Q: The target is an LSM domain-containing protein from Euryarchaeota.

Target sequence: MPAKRKYWDEFERNLGKLVEVHTFDGKVYRGFLSSYEEKHGNIYLERVKEKREIDGEERFEVVEGVGIAFRGHNVTRIIFLER

Starting nanobody sequence: QVQLVESGGGLVQPGGSLRLSCAASGFDLSKFVVNWYRQVPGQGLEWVTSIYPSGSAEYADSVKGRFTVSRDNPKSTVSLQMNSLKPEDTGVYYCMAVRNGKPPESHWGQGTQVTVSS

Here is the predicted structure of the unmutated complex.
Amino acid sequence: MPAKRKYWDEFERNLGKLVEVHTFDGKVYRGFLSSYEEKHGNIYLERVKEKREIDGEERFEVVEGVGIAFRGHNVTRIIFLER
Amino acid sequence: QVQLVESGGGLVQPGGSLRLSCAASGFDLSKFVVNWYRQVPGQGLEWVTSIYPSGSAEYADSVKGRFTVSRDNPKSTVSLQMNSLKPEDTGVYYCMAVRNGKPPESHWGQGTQVTVSS
Repeated sequence: MPAKRKYWDEFERNLGKLVEVHTFDGKVYRGFLSSYEEKHGNIYLERVKEKREIDGEERFEVVEGVGIAFRGHNVTRIIFLER
Repeated sequence: QVQLVESGGGLVQPGGSLRLSCAASGFDLSKFVVNWYRQVPGQGLEWVTSIYPSGSAEYADSVKGRFTVSRDNPKSTVSLQMNSLKPEDTGVYYCMAVRNGKPPESHWGQGTQVTVSS
């Protein structure tokens, strides 16, 4: 219970900050955390970029549109990038 | 009756090693991605490493080359071998298991304290 609370508390502290989301299909995204929903684990990012590999080089490239909603069941983990 | 429990934390000198364990009871861990996070004193929650059902693993830059995560699916456990420990590795280490599904399923451990100090 405390660890789950600490996890979601970290989301609150990171609203508006850059985070990295990993999904079960192996994709990686970075964006600014605009909101989240604990019960279902939904995560909403703005100004999203997707990690691409081109000839062995990793790059984060802009995803068209204003933002992306990540459904909780598709997320493997989140990484909080800012301090 | 469903539990995920960490163990193996303790006090160790800089340069030492510890092996953490994350054990599941009441459910089958083999289909889960298992994440390790840590809460370092004075800082927020930090992702450390992840291991997929396949055994494939990913690591935060701060621990690459020093930490190795592994899984033993028949025993429903994941282990985190921590070598070359530094004072900045001090914190409470949490394992968290997650799988895709209908409904999605996740479990958190209680945490285990790791203290690296001379």

A: All structures and binding outcomes here are computed predictions, not experimental measurements.

Q: With each chain numbered sequentially, the first design changes the nanobody by Val33→Ile in CDR1, and Tyr52→Phe and Glu58→Asp in CDR2. What happens?

A: Val33 rests against target Phe24 and Thr76, while Tyr52 hydrogen-bonds to target Arg77 and Glu58 forms a salt bridge with it. Predicted affinity increases, making this the working design. The nanobody shifts, Ile33 and Asp58 keep those contacts, and Phe52 lies against Arg77. The fit around that arginine may improve, but no substitution can be credited alone.

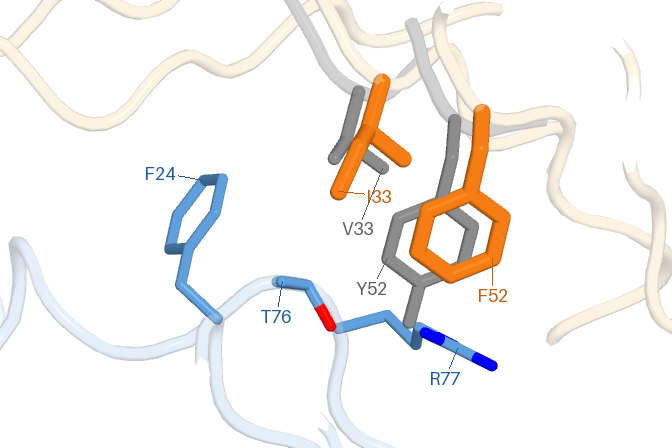
Val33→Ile and Tyr52→Phe, with old side chains gray, new ones orange, and target Phe24, Thr76 and Arg77 blue. Only one of the repeated predictions is pictured each time, with dashes for its possible hydrogen bonds; the text goes by what most predictions agree on, which may be fewer bonds.

Q: What about Arg99→Thr and Asn100→Gln in CDR3?

A: Arg99 grazes target Phe24, and Asn100 sits against it. This design is a far poorer predicted binder, with no reliable placement on the target. The longer glutamine may fit badly beside Phe24.

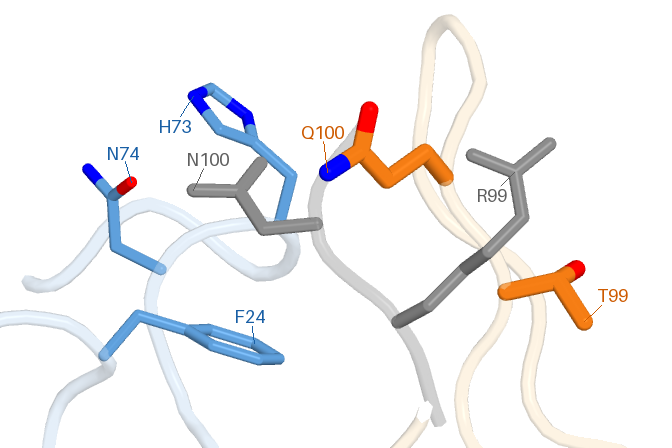
Arg99→Thr and Asn100→Gln, overlaid near target Phe24, His73 and Asn74.

Q: And Asn35→Gly in CDR1 with Ser50→Asp in CDR2?

A: Asn35 hydrogen-bonds to the backbone of target Thr76, and Ser50 nestles against target Arg77 with another hydrogen bond. The pair is predicted to destabilize the complex greatly, leaving its geometry uncertain. Glycine has no side chain to reach Thr76, which may contribute.

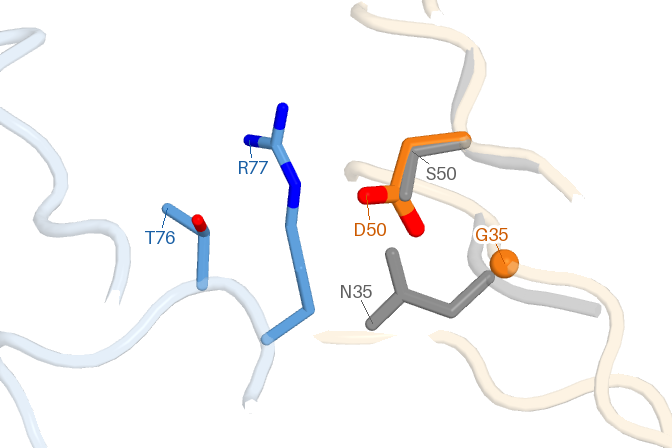
Asn35→Gly and Ser50→Asp, overlaid near target Thr76 and Arg77.

Q: What does Ser50→Asp do alone?

A: With only that serine partner of target Arg77 replaced, predicted affinity still decreases sharply. Asp50 forms a salt bridge with the arginine, but nanobody Phe52 loses contact with it. The added charge pair apparently cannot make up for disturbed packing.

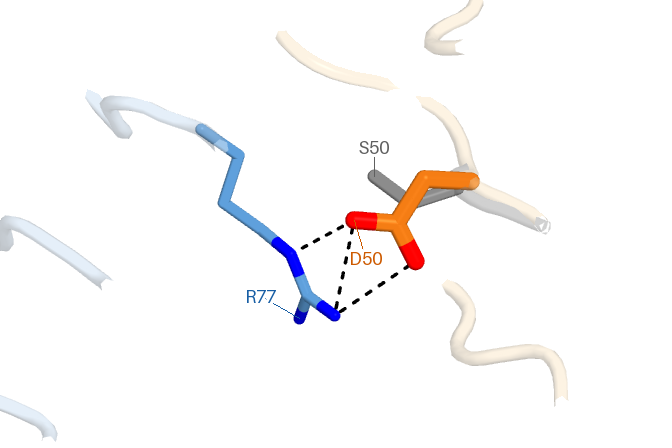
Ser50→Asp beside target Arg77.

Q: How do Asp58→Glu and Arg99→Ile fare?

A: Asp58 pairs with target Arg77, and Arg99 brushes target Phe24. The design underperforms badly in silico. The nanobody docks differently: Glu58 meets target Phe32 and forms a salt bridge with target Arg47, while Ile99 skims target Ser35. These contacts seem a poor replacement for the Arg77 site.

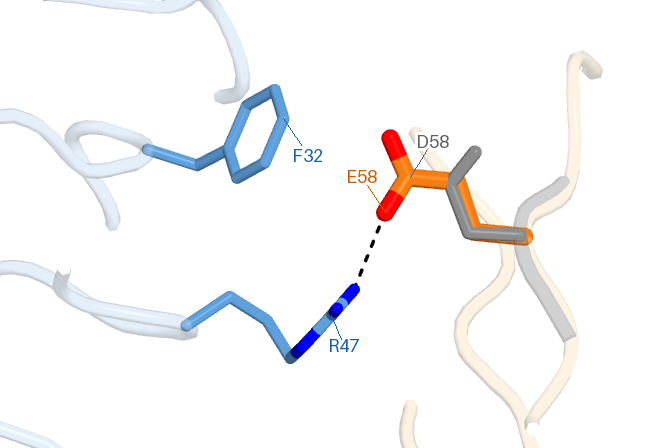
Asp58→Glu near target Phe32 and Arg47, with the earlier nanobody superimposed.

Q: What if Ser50→Tyr joins Val98→Gly and Asn100→Ser in CDR3?

A: Ser50 bonds to target Arg77, while Val98 and Asn100 lean on target Phe24. Predicted affinity decreases steeply, and no clear arrangement emerges. Tyrosine may crowd the arginine while the smaller CDR3 residues uncover Phe24.

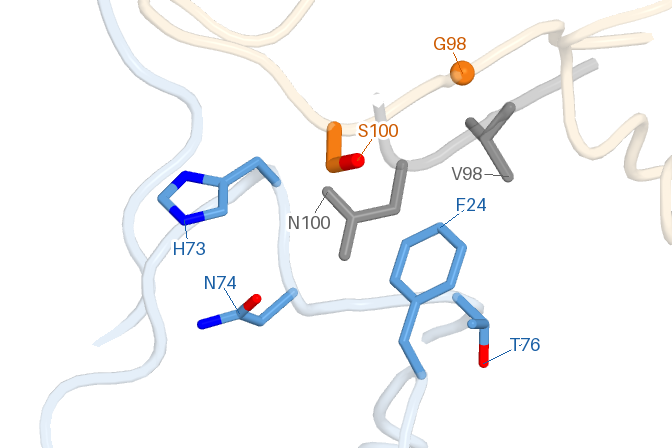
Val98→Gly and Asn100→Ser near target Phe24, His73, Asn74 and Thr76.

Q: And Asn100→Phe by itself?

A: Asn100 lies against target Phe24, and this substitution is predicted to destabilize the complex severely. The nanobody has no dependable position. Although two aromatic rings can pack well, this spot may need something compact and polar.

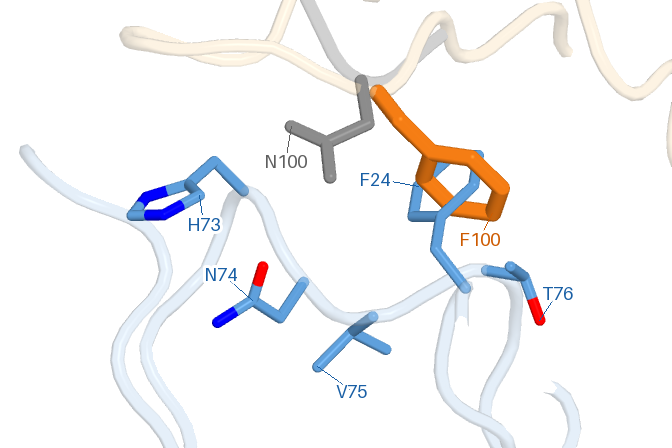
Asn100→Phe, overlaid near target Phe24 and His73 through Thr76.

Q: What comes of Asn35→Asp, Phe52→Glu and Asn100→Arg?

A: The old residues meet the target at the Thr76 backbone, Arg77 and Phe24, respectively. The result is a much poorer predicted binder whose contacts cannot be trusted. Each substitution adds a charge that could be costly to bury, and aspartate lacks asparagine's hydrogen-bond donor.

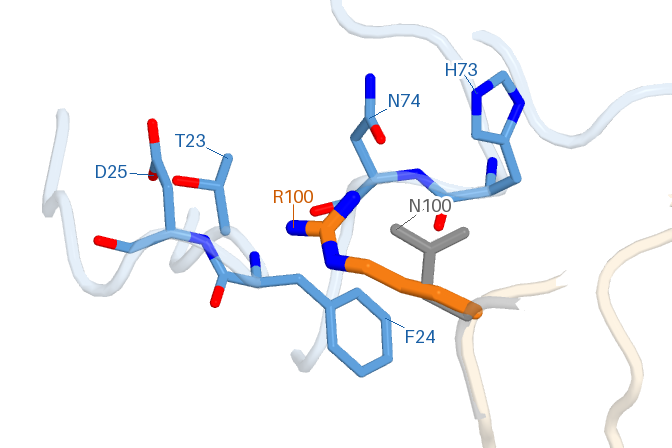
Asn100→Arg, overlaid near target Phe24, Asp25 and His73.

Q: How about Phe52→Tyr and Ala57→Thr in CDR2, with Lys102→Gly in CDR3?

A: Phe52 rests on target Arg77, while the other two make no lasting target contact. In silico, the design underperforms by a wide margin and finds no definite placement. The contacts do not explain this, since the starting nanobody accommodates Tyr52.

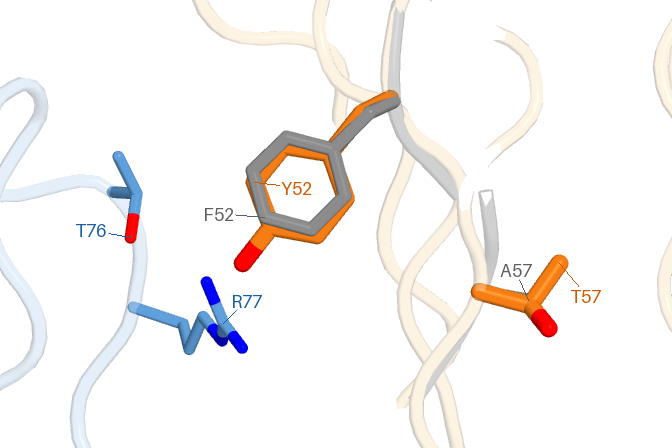
Phe52→Tyr and Ala57→Thr, overlaid near target Thr76 and Arg77.

Q: And Ile33→Val, Asn35→Arg and Arg99→Glu?

A: Ile33 touches target Phe24 and Thr76, Asn35 bonds to the Thr76 backbone, and Arg99 just reaches Phe24. Predicted affinity decreases greatly, with the interface unresolved. A long arginine may be unable to reproduce asparagine's short link to the backbone, though its effect is not isolated.

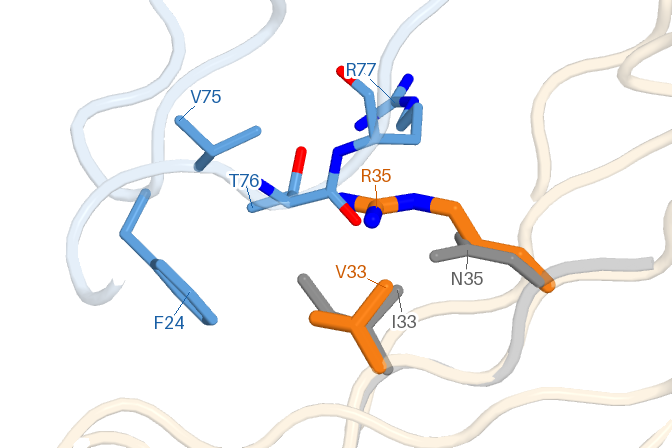
Ile33→Val and Asn35→Arg, overlaid near target Phe24, Thr76 and Arg77.

Q: What follows from Ile33→Gln and Ser50→Lys, plus Pro104→Gly in CDR3?

A: On the target, Ile33 contacts Phe24 and Thr76, Ser50 holds Arg77, and Pro104 rests on His73. Predicted affinity is about unchanged, so the working design stays. The nanobody sits differently, however. Gln33 hydrogen-bonds to target Glu12 and touches target Leu15, Lys50 bonds to the target backbone at Arg13 and Leu15, and Gly104 grazes target Ser34 and Ser35. These contacts may offset those given up.

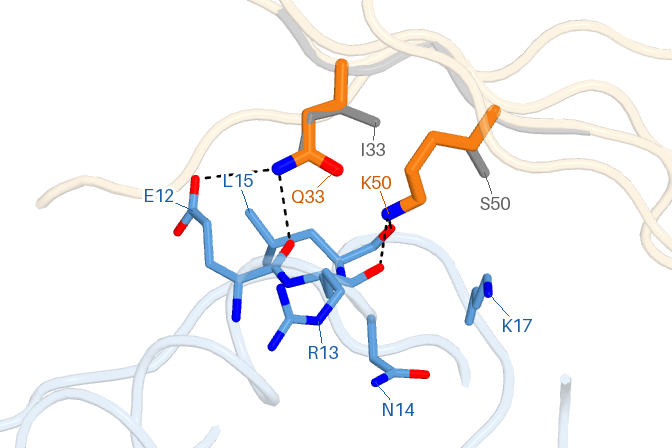
Ile33→Gln and Ser50→Lys near target Glu12, Arg13 and Leu15, with the earlier nanobody superimposed.

Q: What about Ile33→Val with Lys102→Ile?

A: Ile33 lies against target Phe24 and Thr76, and Lys102 has no consistent target partner. This is a better predicted binder and becomes the working design. Val33 keeps both contacts, Ile102 also lacks a steady partner, and nanobody framework Tyr37 gains contact with target Tyr7. A subtle settling of the interface may be responsible, but the two substitutions cannot be separated.

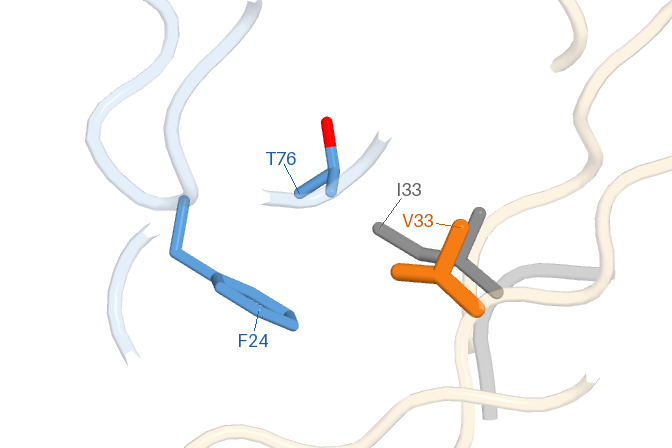
Ile33→Val beside target Phe24 and Thr76.

Q: How do Asn35→Leu, Ser50→Glu and Pro104→His compare with that?

A: The old residues engage the target's Thr76 backbone, Arg77 and His73, respectively. The set is predicted to destabilize the complex strongly. The nanobody shifts so that Leu35 and Glu50 press on target Arg77, Glu50 adding a salt bridge. His104 touches target Lys39 and His40 and bonds to the Lys39 backbone. Meanwhile, nanobody Val33 and Val98 lose target Thr76, and Phe52 loses Arg77. Those losses, with the missing Asn35 bond, probably outweigh the gains.

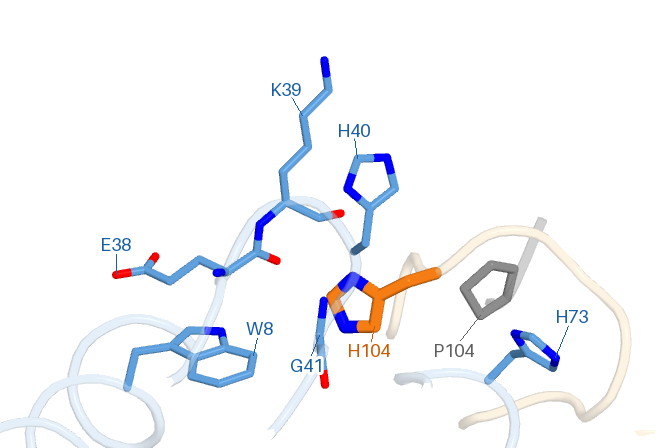
Pro104→His near target Lys39, His40 and His73.

Q: And Gly101→Ser in CDR3?

A: Gly101 only brushes target His73. The design outperforms the working design in silico and takes its place. Ser101 touches His73 just as lightly, so contacts do not explain the gain. Serine, being less flexible than glycine, may steady the loop.

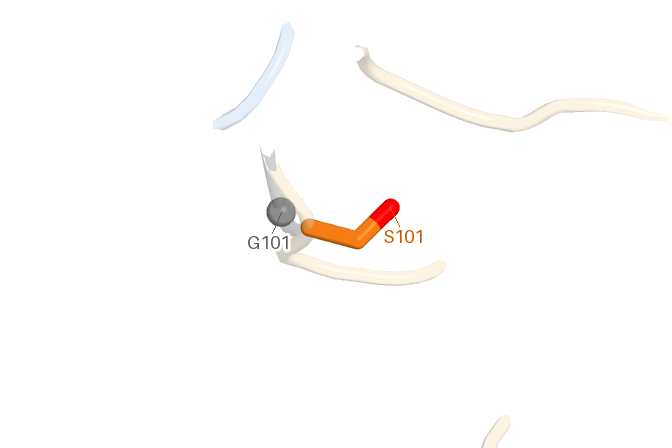
Gly101→Ser, with no target residue close enough to be drawn.

Q: What do Met96→Val, Val98→Asn and Arg99→Met do in that loop?

A: Met96 sits against target Tyr7 and Val98 against target Thr76, while Arg99 skims target Phe24 and His73. Predicted affinity decreases sharply, and the nanobody cannot be placed with confidence. Shortening residue 96 and making residue 98 polar may erode hydrophobic packing.

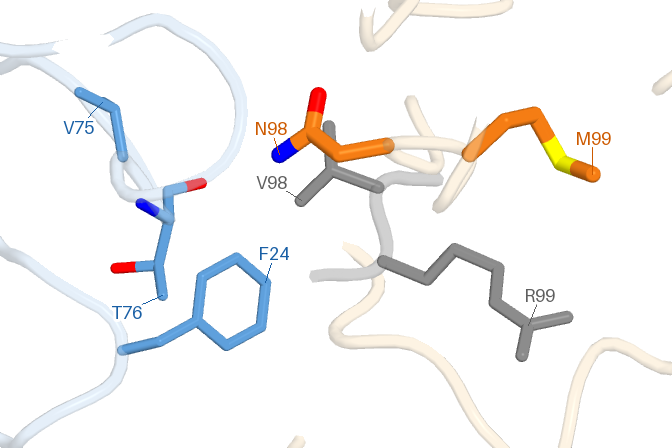
Val98→Asn and Arg99→Met, overlaid near target Phe24, Val75 and Thr76.

Q: What about Asn35→Tyr, Ser50→Asn and Ser101→His?

A: Asn35 bonds to target Thr76, Ser50 bonds to target Arg77, and Ser101 grazes target His73. This design underperforms heavily in silico, with no settled binding geometry. All three side chains grow, so crowding is plausible.

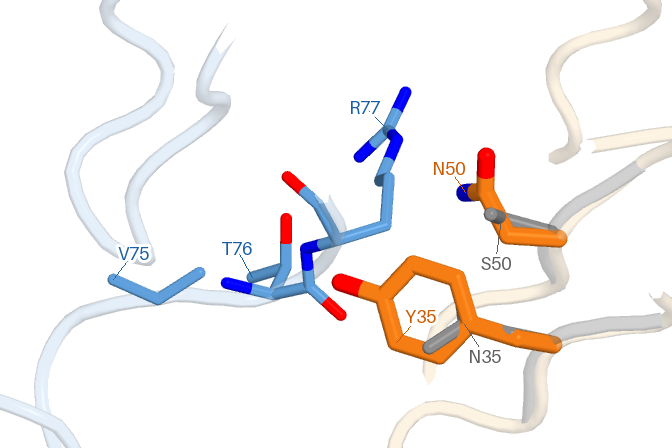
Asn35→Tyr and Ser50→Asn, overlaid near target Val75, Thr76 and Arg77.

Q: And Asn100→Thr with Pro104→Asn?

A: Asn100 meets target Phe24, and Pro104 meets target His73. Replacing them gives a far poorer predicted binder with an uncertain interface. Threonine's branching and the loss of proline's rigid ring could both reshape CDR3.

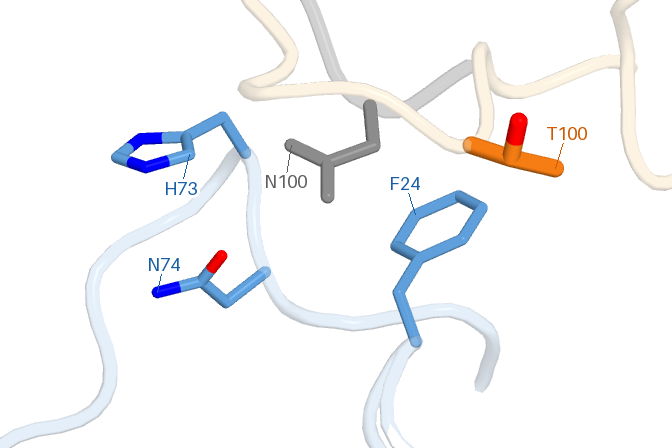
Asn100→Thr, overlaid near target Phe24, His73 and Asn74.

Q: Which design is best overall?

A: It is the working design that gains Gly101→Ser. It also carries Tyr52→Phe, Glu58→Asp and Lys102→Ile, with position 33 back to valine. It is a far better predicted binder than the starting nanobody, and its interface is modelled with confidence.

Its sequence: QVQLVESGGGLVQPGGSLRLSCAASGFDLSKFVVNWYRQVPGQGLEWVTSIFPSGSADYADSVKGRFTVSRDNPKSTVSLQMNSLKPEDTGVYYCMAVRNSIPPESHWGQGTQVTVSS

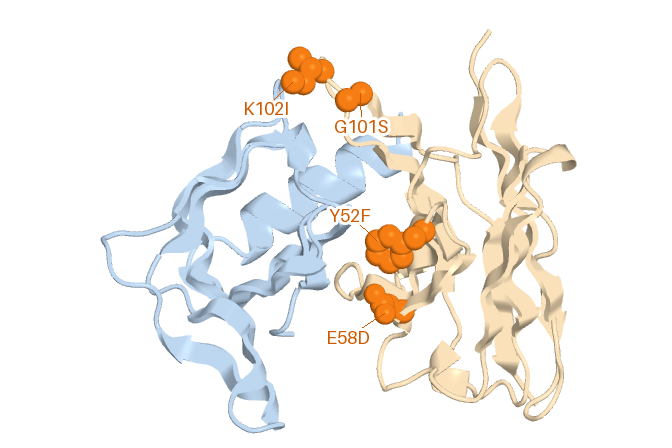
The whole final complex, with the target pale blue, the nanobody pale orange, and side chains that differ from the start as orange spheres.

Q: What does this target want from a binder?

A: The predictions favor a close fit along the target strand from Thr76 to Ile79. Nanobody Asn35 and Tyr37 hydrogen-bond to its backbone, while small polar Ser50, aromatic Trp47 and Phe52, and acidic Asp58 surround target Arg77. Compact nanobody side chains cover the neighboring patch: Val33, Val98 and Asn100 across target Phe24 and Thr76, and Pro104 on target His73, with serine preferred to glycine at 101.

Nanobody Leu45, Tyr94, Met96 and Trp108 supply hydrophobic and aromatic packing along the target helix from Ala3 to Glu10, and Gln43 bonds to target Arg83, though the framework positions are never varied.

The predictions disfavor aspartate at nanobody position 50, despite its salt bridge, and phenylalanine at 100. Every design replacing Asn35, Val98 or Asn100 is also a much poorer predicted binder, although most of that evidence comes from combined substitutions.